The surface covered by the binder was a stretch of helices and loops, part acidic and part hydrophobic, on a phage ABA sandwich domain-containing protein from Paenibacillus. The binder was a 114-residue nanobody, numbered sequentially rather than by an antibody scheme. All structures and outcomes here were computed, and none was confirmed by experiment.

Target sequence: MTQVQNMTDQQLNRALAVLMYNARVCGRDTDSRVVIMGDFGEYNTHPLTGGWRTAVWRATEEEAWADIPNYSGDPAASLEVQAAAIAKDVDAYLSNLFDETCDPDKPIWTSKVVGRMMTASHRERAMAAYQVLKDHTATGYA

Starting nanobody: QVQLVETGGGLVQPGGSLRLSCTASGFTFSTKHMTWYRQAPGKQRELVAVIRSKDGKANYTDSVRGRFTISRDNTKNMVYLQMNSLKPEDTAVYYCNVMFSDSWGQGTQVTVSS

Mutations always refer to the nanobody. Each variant was built on and compared with the current lead, initially the starting sequence.

## F100Y

F100Y appeared to impair predicted binding. In CDR3, F100 had rested against the target's hydrophobic L94 and M117. The tyrosine variant could not be placed reliably, so a clash or buried hydroxyl was only a possible explanation.

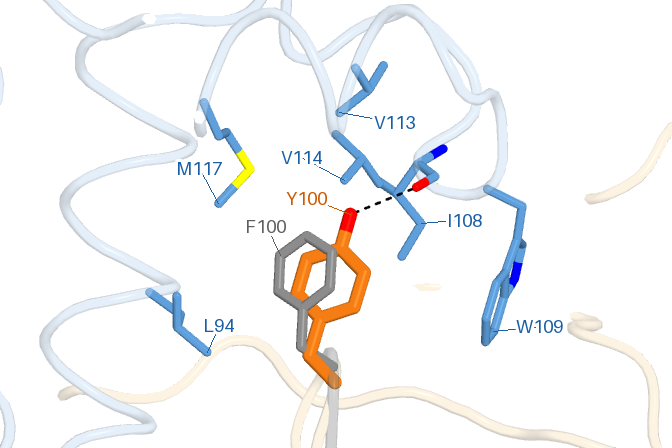
Position 100 in F100Y near target L94, V113 and M117, with the old side chain gray, the new orange and target residues blue. Only one of the repeated predictions is pictured each time, with dashes for its possible hydrogen bonds; the text counts only contacts that most of the models share.

## S101N

Swapping in S101N gave a stronger predicted binder, which became the current lead. The CDR3 serine had only grazed target D91, whereas asparagine lay against it and formed a hydrogen bond. The longer amide probably reached the carboxylate more easily.

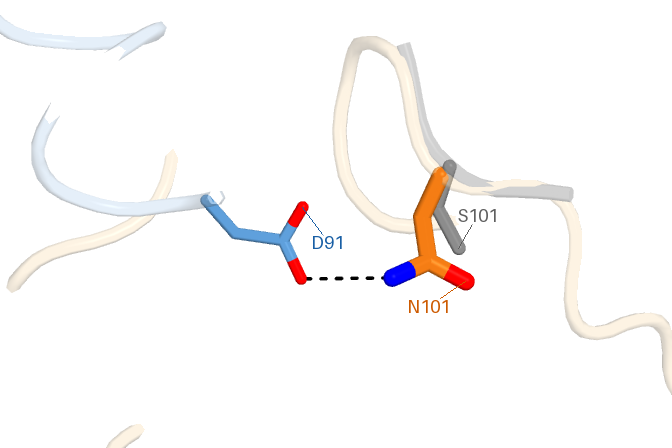
S101N beside target D91.

## R52Q

As for R52Q, the binder ended up binding worse in the model. R52 in CDR2 had formed a salt bridge with target D99 and leaned on P104. Glutamine only brushed this site, and a new hydrogen bond from binder N59 to the target's D105 backbone apparently did not compensate.

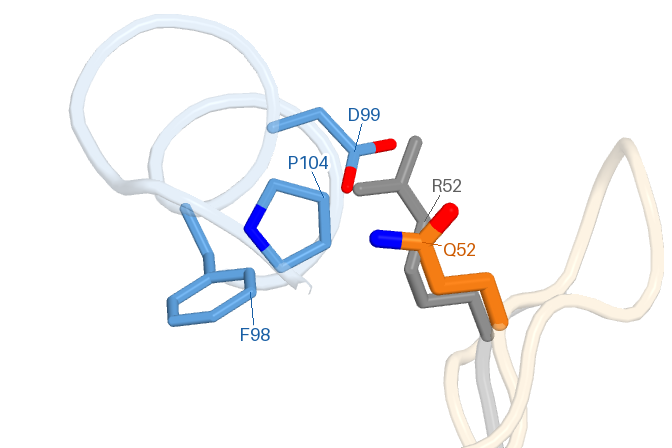
R52Q with target F98, D99 and P104.

## D55S

The D55S variant was expected to bind about as well as the current lead, and was not kept. This CDR2 aspartate had skimmed the target's N-terminal M1, and serine made no lasting contact. Binder N59 gained a hydrogen bond to the target's D105 backbone, without evident benefit.

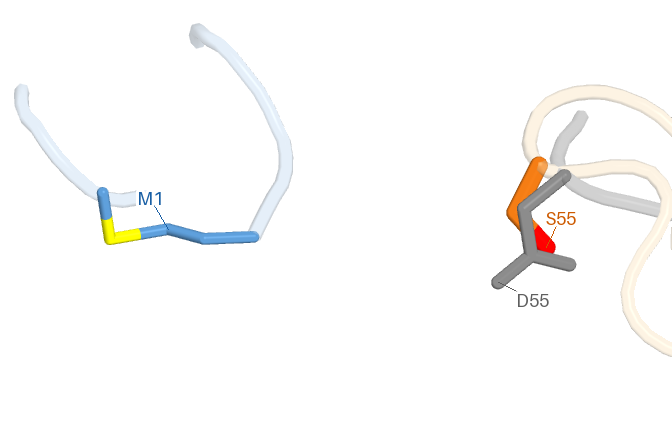
D55S near target M1.

## H33Y

With H33Y applied, predicted binding was greatly reduced. H33 in CDR1 had nestled against the target helix, hydrogen bonding with S95 and D99. The variant had no dependable pose, but the larger tyrosine ring may have been unable to fit that arrangement.

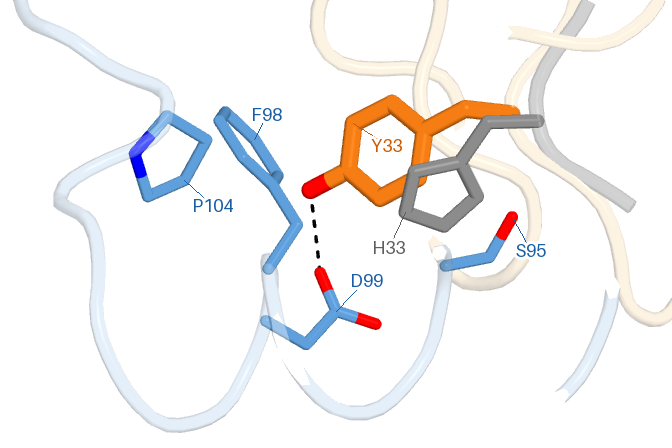
H33Y among target S95, F98, D99 and P104.

## D55R

D55R appeared to have no real effect on modelled binding and was set aside. Arginine lost the aspartate's faint contact with target M1 and found no stable partner. Neither removing nor reversing the charge had mattered, suggesting that position 55 lay outside the working interface.

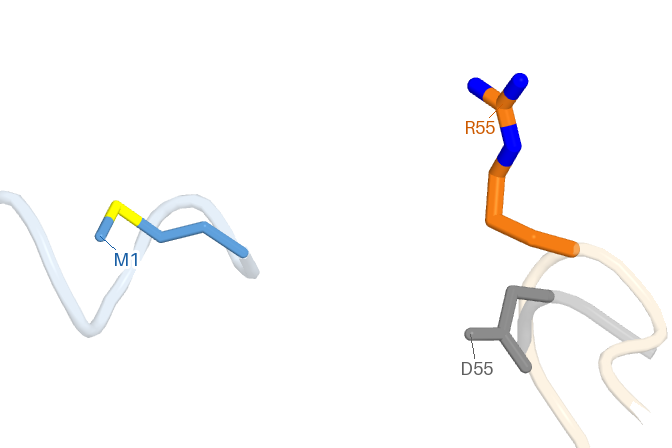
D55R near target M1.

## K32V+K54R

Swapping in K32V+K54R produced a stronger predicted binder and a new lead. In CDR1, valine gave up the lysine's salt bridge with target D89 but stayed against D91 and A92. In CDR2, position 54 traded a hydrogen bond with target Q131 for a salt bridge with D135, a natural partner for arginine. Neither mutation was tested alone, so the gain belonged to the pair.

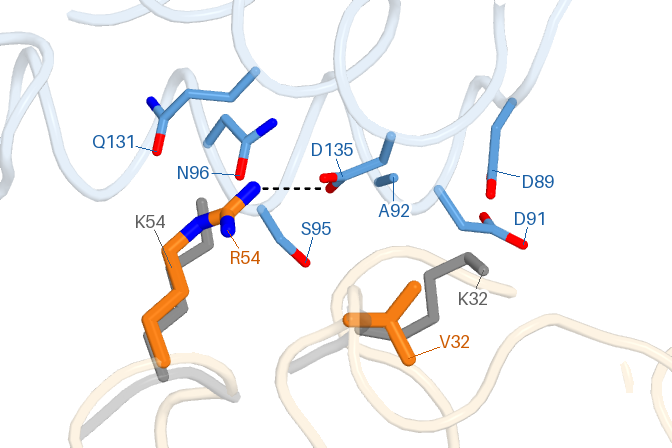
K32V+K54R with target D89, D91, A92, Q131 and D135.

## T28F

As for T28F, computed binding stayed about the same, and the current lead was retained. The CDR1 threonine had had only glancing contact with target D89. Phenylalanine settled against target H136 and Y141, and binder R54 gained a hydrogen bond to target N96. The contacts did not explain why this brought no benefit.

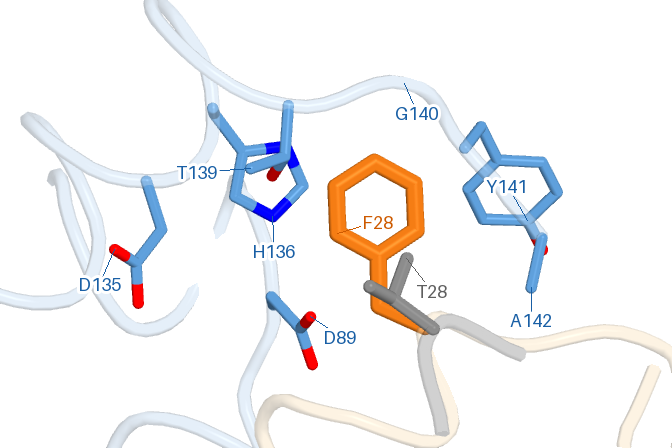
T28F with target D89, H136 and Y141.

## R52M

The R52M variant was predicted to bind as well as the current lead, and was not adopted. Methionine lost the salt bridge to target D99 but kept the P104 contact and added F98. Hydrophobic packing plausibly replaced the charge pair, whereas the more polar glutamine had supplied neither.

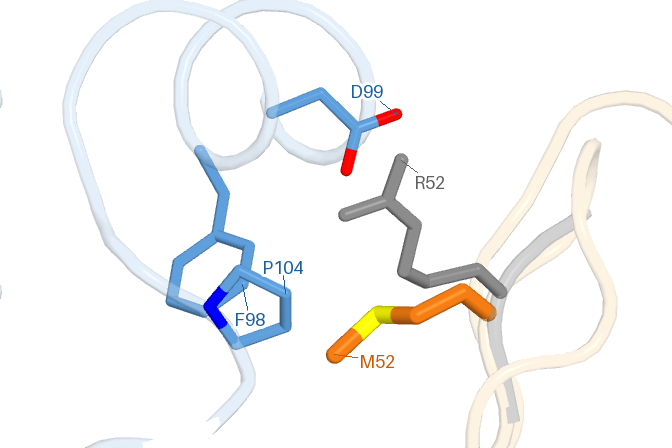
R52M with target F98, D99 and P104.

## M99R+N101S

With M99R+N101S applied, modelled binding fell sharply. In CDR3, M99 had lain against target F98 and I108, and arginine kept only F98. Serine gave up the hydrogen bond to target D91, undoing the earlier gain. Binder H33 picked up contact with target F98. A charge beside hydrophobic residues may have added to the loss, but M99R was never isolated.

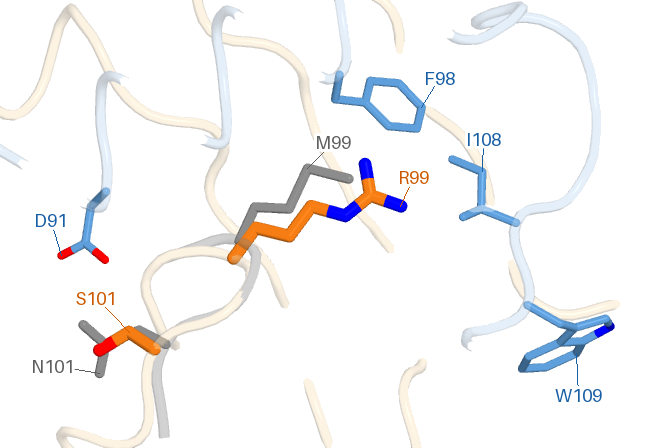
M99R+N101S with target D91, F98 and I108.

## T31A

T31A appeared to leave predicted binding unchanged and was not carried forward. T31 in CDR1 had made only light contact with target D89, A92, S95, N96 and D135, and alanine kept all but the last. The threonine had presumably contributed little.

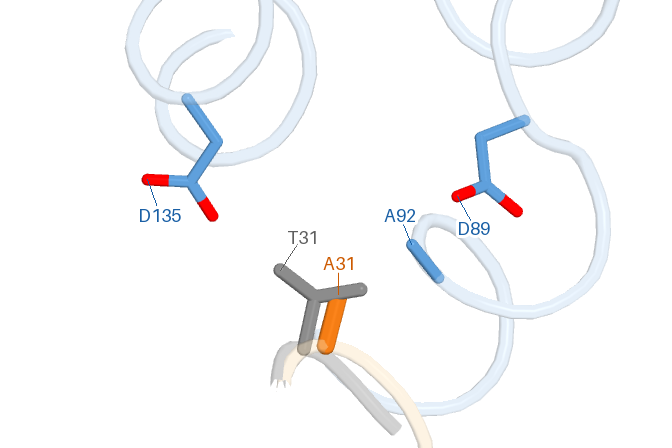
T31A near target D89, A92 and D135.

## H33D

Swapping in H33D gave a weaker predicted binder. Aspartate still lay against target S95 and bonded to it through its own backbone, but lost the histidine's other hydrogen bonds. It also placed a negative charge near target D99, a likely source of repulsion, although binder R52 gained packing against that residue.

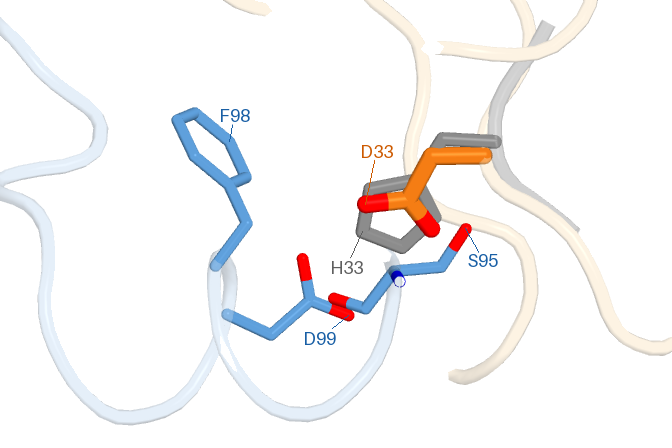
H33D with target S95, F98 and D99.

## T28N

As for T28N, the modelled binder did about as well as before, so the current lead stood. Asparagine grazed target D89, as threonine had, and also Y141. With aromatic and polar replacements both neutral, this position seemed peripheral.

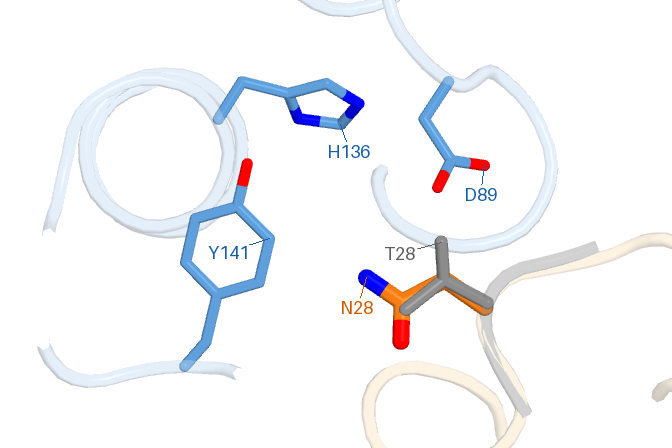
T28N near target D89, H136 and Y141.

## T31I

The T31I variant was expected to bind more tightly and became the current lead. Where threonine had only skimmed the surface, isoleucine sat firmly against target A92, D135 and H136. Its larger nonpolar side chain probably filled space that threonine and alanine had left open.

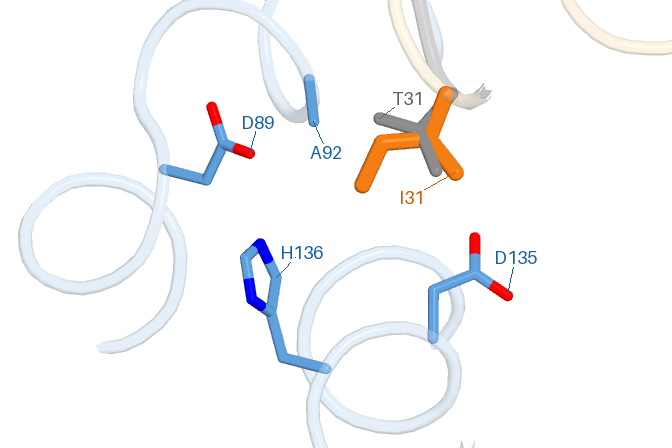
T31I with target D89, A92, D135 and H136.

## N59D

With N59D applied, computed binding was reduced. N59 in CDR2 had hydrogen bonded to the backbone of target P104 and K106. Aspartate shifted to target I108, touching it and bonding to its backbone, while binder M99 and F100 gained contact with target W109. Unlike an amide, a carboxylate cannot donate hydrogen bonds to backbone carbonyls, which may explain the loss.

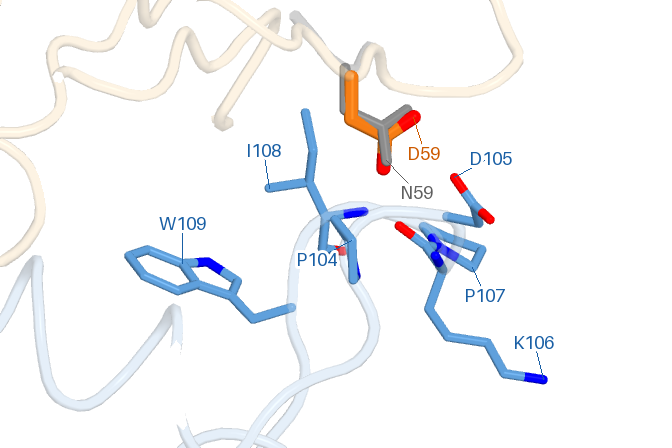
N59D along the target loop from P104 to W109.

## R52M+F100M

R52M+F100M appeared to weaken predicted binding. M52 again exchanged the salt bridge with target D99 for contact with F98. F100 had touched target L94, F98, V113 and M117, but methionine reached only L94 and M117. Binder K57 also lost its salt bridge with target D105. Since R52M alone had been neutral on an earlier lead, losing the phenylalanine ring was the likelier cause.

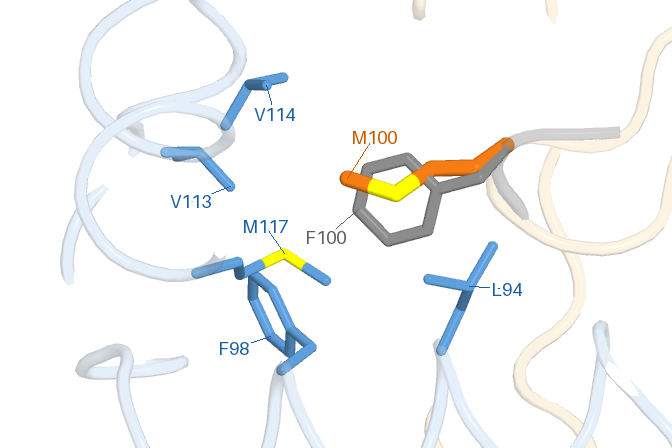
F100M with target L94, F98, V113 and M117.

## I31F

Swapping in I31F left the binder predicted to bind much like the current lead, which kept its isoleucine. Phenylalanine retained target D135 and H136 and traded A92 for T139. Either large hydrophobic side chain seemed able to cover this patch.

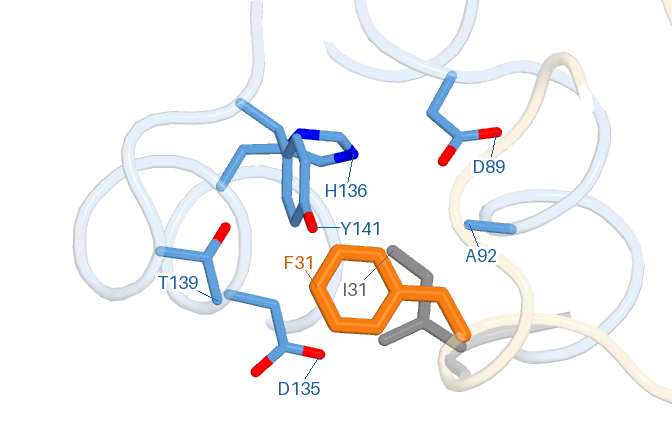
I31F with target A92, D135, H136 and T139.

## I31D+N59E

As for I31D+N59E, the binder ended up binding far worse in the model. D31 lost the isoleucine's packing and sat close to the acidic target residues D89 and D135. E59 lost the backbone hydrogen bonds to target P104 and K106, lying instead against P104 and the like-charged D105. Repulsion was plausible at both sites, but their shares could not be separated.

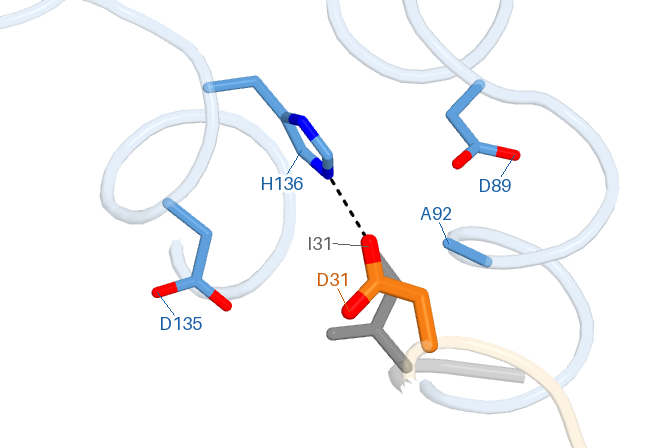
I31D with target D89, A92, D135 and H136.

## What the predictions favored

The best design overall carried T31I+K32V+K54R+S101N. It was predicted to bind far better than the start, with moderate confidence in the modelled interface.

Final nanobody: QVQLVETGGGLVQPGGSLRLSCTASGFTFSIVHMTWYRQAPGKQRELVAVIRSRDGKANYTDSVRGRFTISRDNTKNMVYLQMNSLKPEDTAVYYCNVMFNDSWGQGTQVTVSS

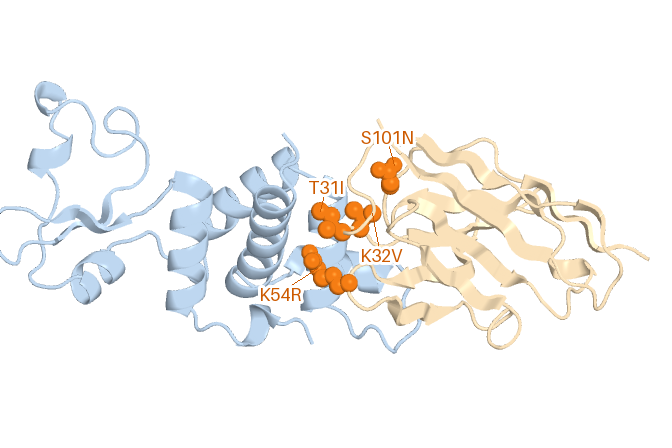
The final complex, with the target pale blue, the binder pale orange and side chains that differ from the start as orange spheres.

The predictions favored hydrogen-bonding side chains at three binder positions: histidine at 33 for target S95 and D99, asparagine at 59 for the P104 and K106 backbone, and asparagine at 101 for D91. They favored phenylalanine at 100, beside M99, for the target's hydrophobic patch around F98, and a large hydrophobic residue at 31 against target D135 and H136.

Position 52 suited either arginine, for a salt bridge with target D99, or methionine, for packing, while binder K57 paired with target D105. V32 and R54 were supported only together, and R54 was not among the final model's main contacts. Positions 28 and 55 tolerated every replacement tried.

The choices to avoid were tyrosine at 33 or 100, glutamine at 52, probably methionine at 100, and the M99R+N101S pair. Most consistently, this aspartate-rich surface disfavored new acidic side chains: every variant that placed one at 31, 33 or 59 was predicted to bind worse.